# Substitutions in a nanobody designed against a bacterial acylphosphatase

The target was a bacterial acylphosphatase: MPCLHCIVEGRVQGVGFRYFAENQALALGLSGWVRNLRDGSVETEAEGPREALEQYLAALRRGPAFARVSALRETWSEAEGRLQGFRVERTL

The starting nanobody, numbered sequentially along its chain, was: QVQLQESGGGLVQPGGSLRLSCAASGSTISNSNMGWYRQAPGKQREPVAISFADGSTGYAEPVKGRFTISRDNAQNKVYLQMNSLKPEDTAVYYCWLFDLRTDDYSWGQGTQVTVSS

The predicted pose of the binder on its target:
């Protein structure tokens, strides 16, 4: 089962991005998490069917209505530890 | 903890207007992004408008030209003026706040807006 890791850059904090990502992931049945990073970016990791992860990635590239995504770095891997549910995590 | 309380919702006819208010307590809003989301029955919350701490604003496409967000830092409030209301604007409207210093979100309890003939 694939795992997707993304770093999203731009005006992506303070615009409801984490809430948007959580809603997208839950609607797609994905497990994982999303958090703000201190450099102003958003980091997320999700596990699930490849097709659902592709839709999640597309949603992240668009962002919520008030975000401006300038860059997104994606990394694909195999799921190593099974994540349960989708959570918004604390800023690191 | 920042607390948010919405008011100003109600029943209005199509084409009418309402002004929503959101009072913040527990922190000053001058260092916060604030805005409004709405949730219609059976749907996810969707963004409506945002007031950035730097004075700029943003609007979702369905409300552009009809809704105006404003803030009063002295009274610690944000407002949503809703004009030319349509039945599809019917929803619970939630105030939200993002504190730029603490990186925390806060949500209000919501106020019902119903647009019906």
């Amino acid at each position: 089962m694939p795992c997707l890791h993304c770093i999203v850059e731009g005006r992506v904090q303070g615009v409801g991005f984490r809430y948007f990502a959580e809603n997208q992931a839950l609607a797609l049945g994905l497990s994982g998490w999303v958090r703000n990073l201190r450099d102003g970016s958003v980091e997320t990791e999700a596990e699930g069917p490849r097709e659902a992860l592709e839709q999640y990635l597309a949603a992240l590239r668009r962002g919520p209505a008030f975000a401006r995504v300038s860059a997104l770095r994606e990394t694909w891997s195999e799921a190593e530890g099974r994540l349960q549910g989708f959570r918004v995590e604390r800023t690191l | 903890q920042v607390q948010l309380q919405e008011s100003g919702g109600g029943l209005v006819q199509p084409g009418g207007s309402l002004r929503l208010s959101c009072a913040a307590s527990g922190s000053t809003i001058s260092n916060s992004n604030m805005g409004w989301y709405r949730q219609a029955p059976g749907k996810q919350r969707e963004p409506v408008a945002i007031s950035f701490a730097d004075g700029s604003t943003g609007y979702a496409e369905p409300v552009k030209g009809r809704f105006t967000i404003s803030r009063d830092n002295a009274q610690n409030k944000v407002y949503l003026q809703m004009n030319s209301l349509k039945p599809e604007d019917t929803a619970v409207y939630y105030c939200w706040l993002f504190d730029l210093r603490t990186d925390d979100y806060s949500w209000g309890q919501g106020t019902q807006v119903t647009v019906s003939s």

All structures and outcomes here were predicted by computer, and none has been tested in an experiment.

1. The first step made two substitutions in the binder's CDR2, F52L/Y59F. F52 had packed against the target's R11 and V15, while Y59 only grazed the target's F66. After F52L/Y59F, the binder was predicted to bind more loosely, and the starting design remained the parent sequence. The variant had no reliable bound position. Leucine may have covered the target less well than a flat aromatic ring, but this step could not separate the two substitutions.

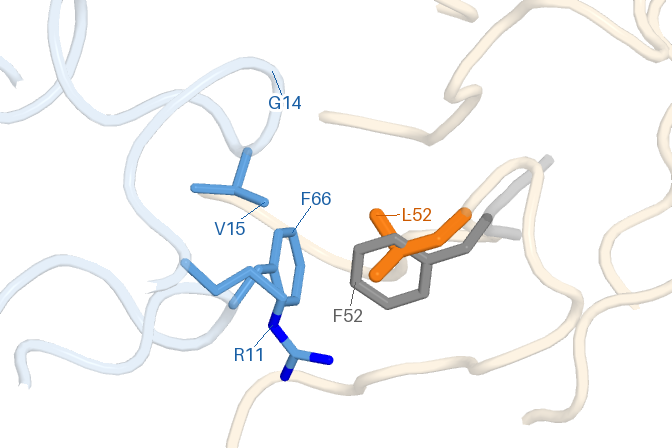
F52L beside target residues R11, G14, V15 and F66, with the old side chain in gray, the new one in orange and the target's residues in blue. Dashes in these pictures mark polar contacts in a single prediction; the description keeps to bonds found in a majority of the models.

2. Y59F/Y105F removed the hydroxyls from two binder tyrosines. Y59 sat at the edge of the target's F66. Y105, in CDR3, had hydrogen-bonded to the backbone of the target's V15 and G16 and packed on G16 and R18. With Y59F/Y105F, the binder ranked alongside the parent sequence in predicted binding, and the pair was not kept. F59 still brushed F66, F105 packed on the target's Y19 instead, and the backbone of the binder's D103 lost its hydrogen bond to R18. The hydroxyls seemed dispensable, which made F52L the likelier cause of the loss in step 1.

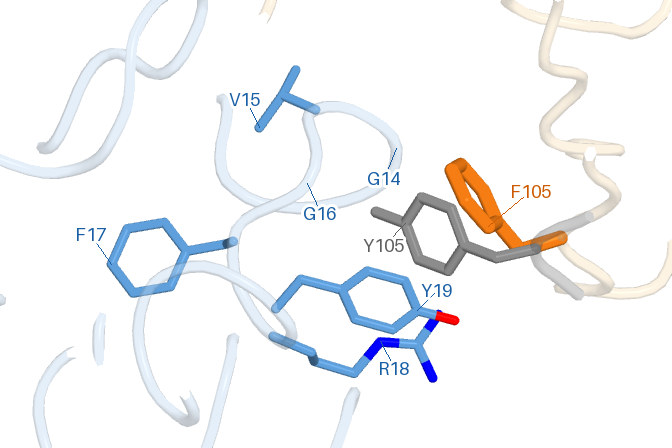
Y105F beside the target's stretch from G14 to Y19.

3. F52D put a small, negative side chain in place of the binder's ring on target residues R11 and V15. Set against the parent sequence, the variant's predicted binding was inferior, and it was dropped. The model could not place it with confidence. Aspartate might in principle pair with R11, but it offers little to the nonpolar V15.

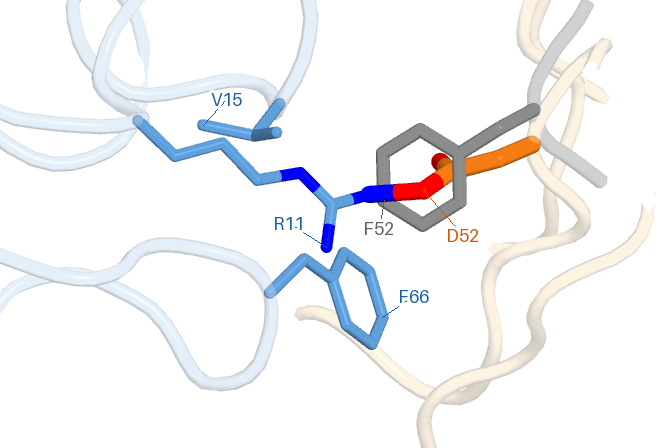
F52D with the target's R11, V15 and F66.

4. F52P exchanged the same binder ring, packed on the target's R11 and V15, for proline. Under F52P, predicted affinity fell steeply, and the parent sequence stayed. No dependable complex emerged. Proline removes the aromatic surface, restricts the backbone and lacks an amide hydrogen, so it may have disturbed CDR2 as well as the contact.

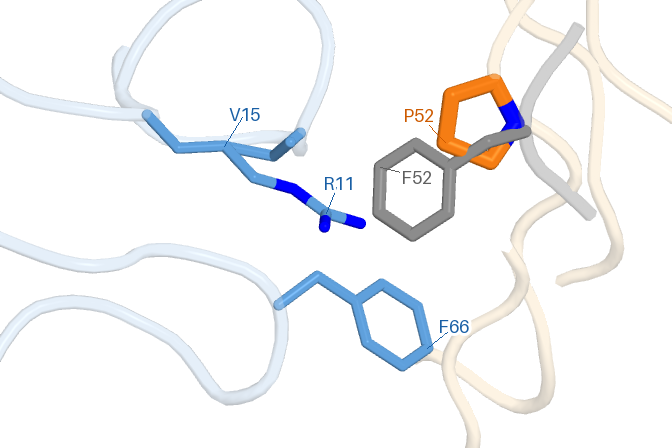
F52P with the target's R11, V15 and F66.

5. I50P/Y105R changed the binder's I50, a CDR2 residue resting on the target's F66, along with Y105, which lay against the target's V15, G16 and R18. The pair severely compromised predicted affinity and was discarded. With the binding position uncertain, either substitution could have been responsible. Proline may have distorted the start of CDR2, and arginine would have brought a positive charge close to R18.

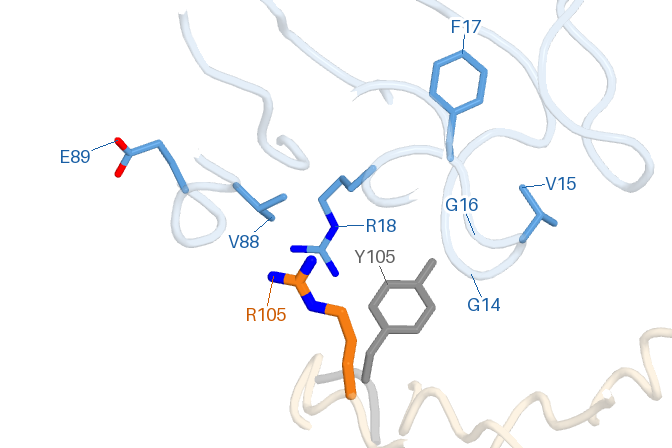
Y105R, laid onto the earlier design's pose, near the target's G14 to R18, V88 and E89.

6. Y105S shrank the binder tyrosine that had bonded to the target's V15 and G16 backbone and packed on G16 and R18. After Y105S, the binder was expected to bind more tightly, and it became the parent sequence. Serine scarcely reached R18, but the binder's W96, in CDR3, gained packing on the target's G14 and G16, while the framework residue P47 lost the target's A65. Removing the ring may have let the tryptophan settle against this loop, where glycines leave the backbone open to close approach.

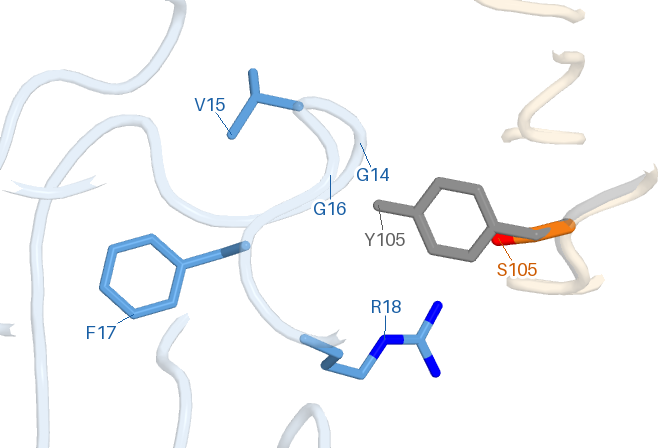
Y105S beside the target's G14, V15, G16, F17 and R18.

7. F52Y added a hydroxyl to the binder's ring on target residues R11 and V15. With F52Y, the binder ranked below the parent sequence in predicted binding and was set aside. Tyrosine kept the same packing and added a hydrogen bond to the backbone of the target's F66, so the contacts did not explain the decline. One possibility is that the bond did not repay the cost of pulling the hydroxyl out of water.

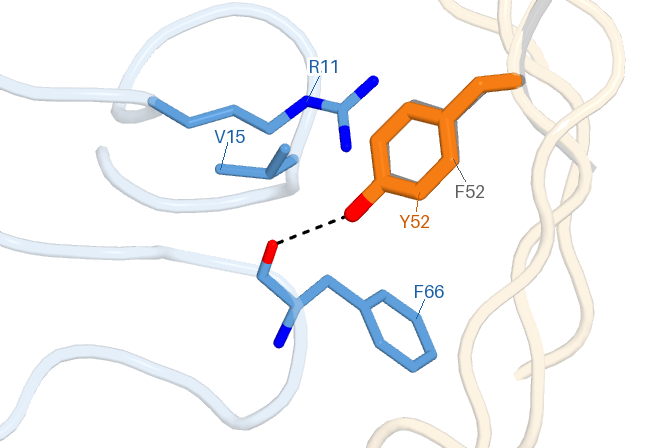
F52Y with the target's R11, V15 and F66.

8. N33R/D103H altered the binder's CDR1 and CDR3. N33 had hydrogen-bonded to the backbone of the target's G14, and in this parent sequence D103 packed on the target's T91. The variant's computed binding was far inferior to that of the parent sequence, and it was rejected. No trustworthy bound structure was obtained. Arginine may have been too long for the space beside G14, and histidine removed a negative charge near the target's R18, but their effects could not be told apart.

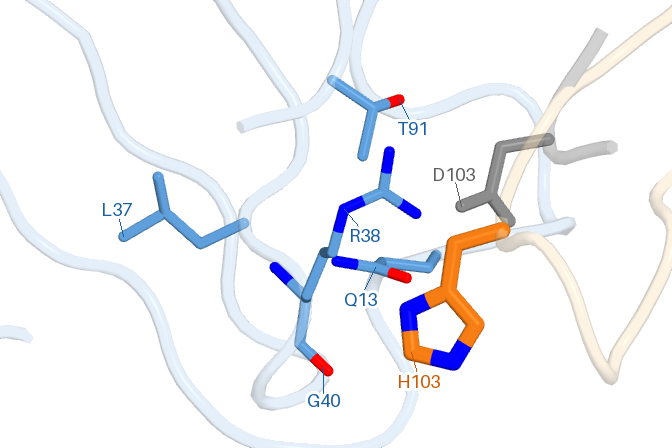
D103H with the target's Q13, L37, R38, G40 and T91.

9. N33V/I50W replaced the binder's hydrogen-bonding partner for the target's G14 and enlarged its contact with the target's F66. Under N33V/I50W, predicted affinity dropped sharply, so neither substitution was carried forward. The model found no convincing way to dock the variant. Valine's side chain cannot form a hydrogen bond, and tryptophan may have crowded F66. Either could have been enough.

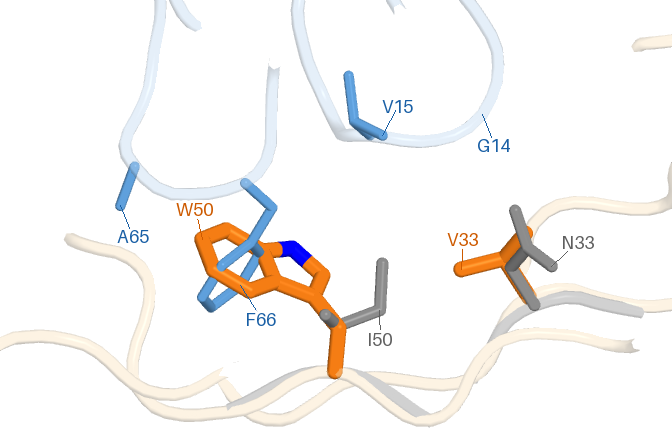
I50W and N33V, laid onto the earlier design's pose, near the target's G14, V15, A65 and F66.

10. I50L swapped the binder's isoleucine on the target's F66 for its isomer. The substitution spared predicted affinity, and the parent sequence was retained. L50 packed on the target's V15 as well as F66, while the binder's Q44 lost its contact with the target's N23. This nonpolar patch apparently accepted either branching pattern in a side chain of this size.

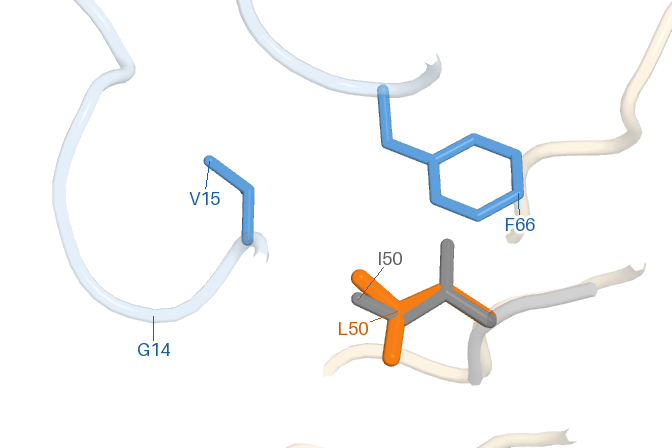
I50L with the target's G14, V15 and F66.

11. F52D/D103T combined changes to the binder's F52, which covered the target's R11 and V15, and D103, which lay on the target's T91. After F52D/D103T, the binder was predicted to bind much more loosely and was not kept. Its placement on the target was unresolved. F52D had already been unfavorable alone, in an earlier parent sequence, so the threonine's share of the loss was unclear.

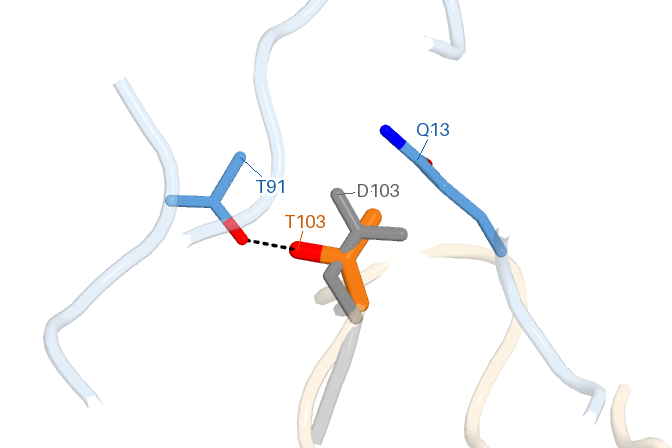
D103T with the target's Q13 and T91.

12. S56K/Y59M changed two outlying residues of the binder's CDR2. S56 had no consistent contact with the target, and Y59 only skimmed the target's F66. With S56K/Y59M, the binder ranked above the parent sequence in predicted binding and replaced it. K56 likewise made no lasting contact, and M59 remained marginal. Elsewhere, the binder's P47 regained the target's A65, I50 reached the target's V15, and Q44 left the target's N23. A small shift in how the binder sat may have helped, but the new side chains' own contacts did not explain the gain, and neither could be credited alone.

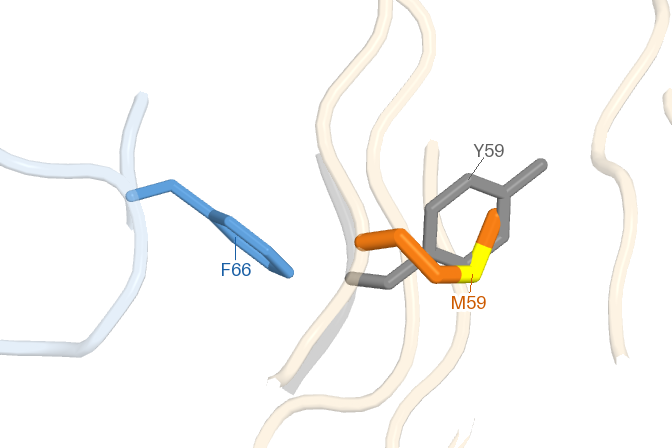
Y59M beside the target's F66.

13. D103E lengthened an acidic side chain in the binder's CDR3. In this parent sequence, D103 packed on and hydrogen-bonded to the target's T91, and its backbone bonded to the target's R18. The variant's modelled binding was inferior, and aspartate stayed. E103 kept a hydrogen bond to T91 but lost the packing and the bond to R18. Since the charge was unchanged, the extra length probably spoiled the fit.

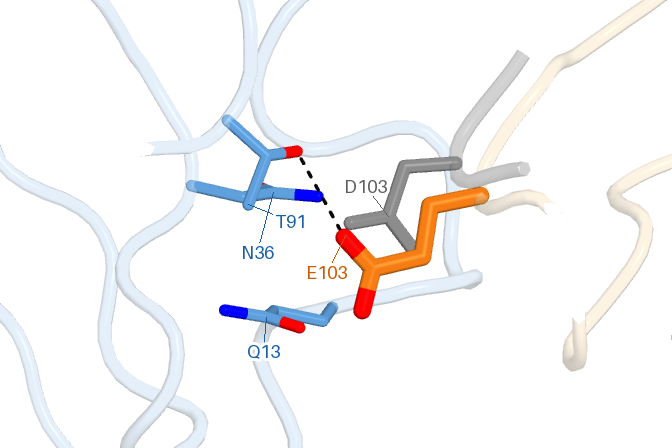
D103E with the target's Q13, N36 and T91.

14. F98D/S105E introduced two acids into the binder's CDR3. F98 had packed on the target's G14, and S105 by now made no persistent contact. Under F98D/S105E, predicted affinity went up, and the variant became the parent sequence. D98 still packed on G14 and formed a salt bridge with the target's R18, while E105 both packed on R18 and formed its own salt bridge to it. Flanking this helix arginine with negative charge was the likely benefit, though neither acid was introduced alone.

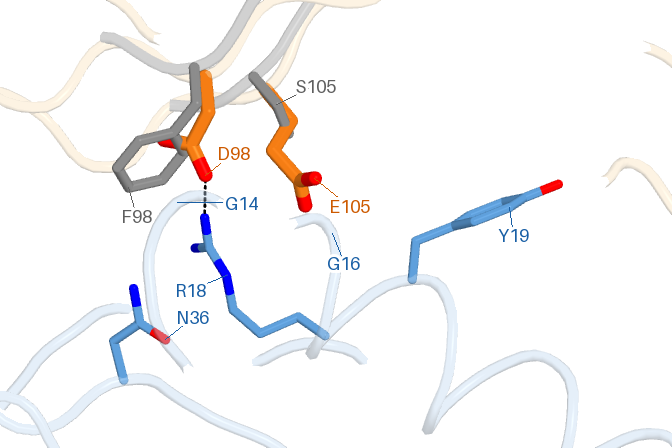
F98D and S105E with the target's G14, G16, R18, Y19 and N36.

15. F52P was tried in the new parent sequence, where the binder's F52 still packed on the target's R11 and V15. The substitution greatly compromised predicted affinity and was discarded. As in step 4, no credible bound position was found. The new salt bridges apparently could not make up for proline at this position.

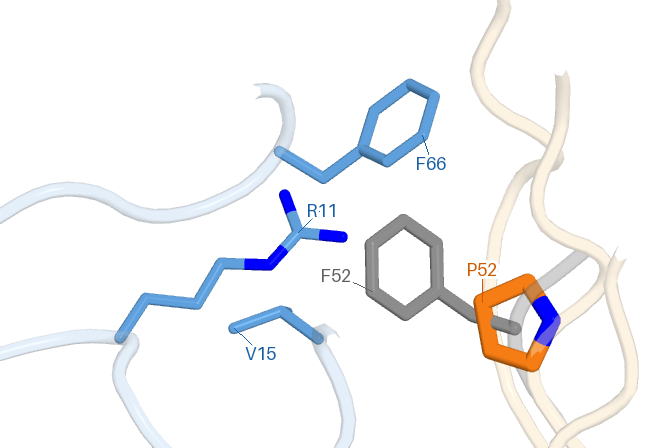
F52P with the target's R11, V15 and F66.

16. F52P/D98N paired that proline with a neutral replacement for the binder's D98. F52 had rested on the target's R11 and V15, while D98 packed on the target's G14 and was salt-bridged to R18. After F52P/D98N, the binder was expected to bind more loosely, and the parent sequence stood. P52 made no stable contact, and N98 only brushed G14 and R18. The binder's D103 gained a salt bridge to R18, and Q44 gained a hydrogen bond to the backbone of the target's N23, but these seemingly did not offset the losses. It was not clear why the decline was milder than with F52P alone.

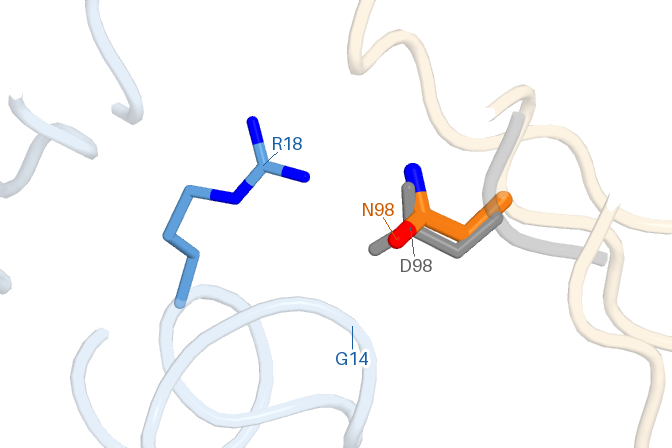
D98N with the target's G14 and R18.

The best design came from step 14 and carried S56K/Y59M/F98D/Y105E relative to the start. It was predicted to bind far better than the starting nanobody, with a confidently modelled interface.

Its sequence was: QVQLQESGGGLVQPGGSLRLSCAASGSTISNSNMGWYRQAPGKQREPVAISFADGKTGMAEPVKGRFTISRDNAQNKVYLQMNSLKPEDTAVYYCWLDDLRTDDESWGQGTQVTVSS

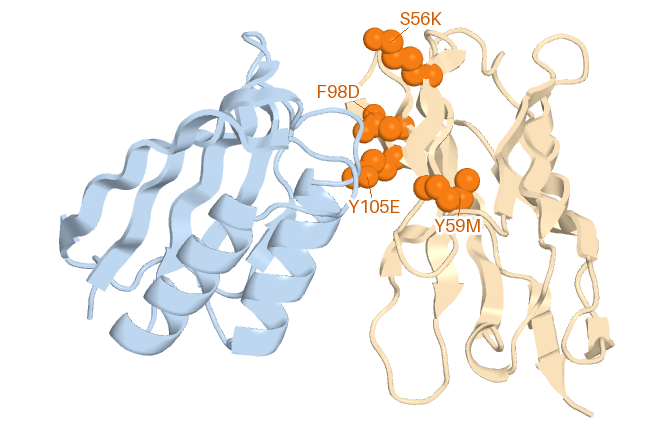
The whole final complex, with the target in pale blue, the binder in pale orange and the side chains that differ from the start as orange spheres.

For this target, the predictions favored nonpolar cover over V15 and F66, with acidic partners for R18. Phenylalanine at binder position 52, on the target's R11 and V15, did better than every alternative tried, even tyrosine. Binder position 50 suited a medium aliphatic side chain, either isoleucine or leucine. Around R18, the favored arrangement was the binder's D98 and E105 together, plus the short D103, which also bonded to the target's N36 and T91. At position 105, serine was preferred to tyrosine despite making fewer contacts. K56 and M59 were favored as a pair, though they lay at the margin.

The binder's N33 bonded to the target's G14 backbone, W96 lay across the target's G14 to G16, P47 met A65 and F66, and the framework residues Y37, R45 and W107 packed on the target's Y19. Of these binder residues only N33 was varied, and never alone, so their importance was inferred mainly from the modelled structure.

The predictions argued against replacing the binder's F52, especially with proline, and against lengthening D103. With less certainty, because they were tested only in pairs, they also disfavored proline or tryptophan at 50, arginine or valine at 33, histidine or threonine at 103, and a positive charge at 105 beside the target's R18.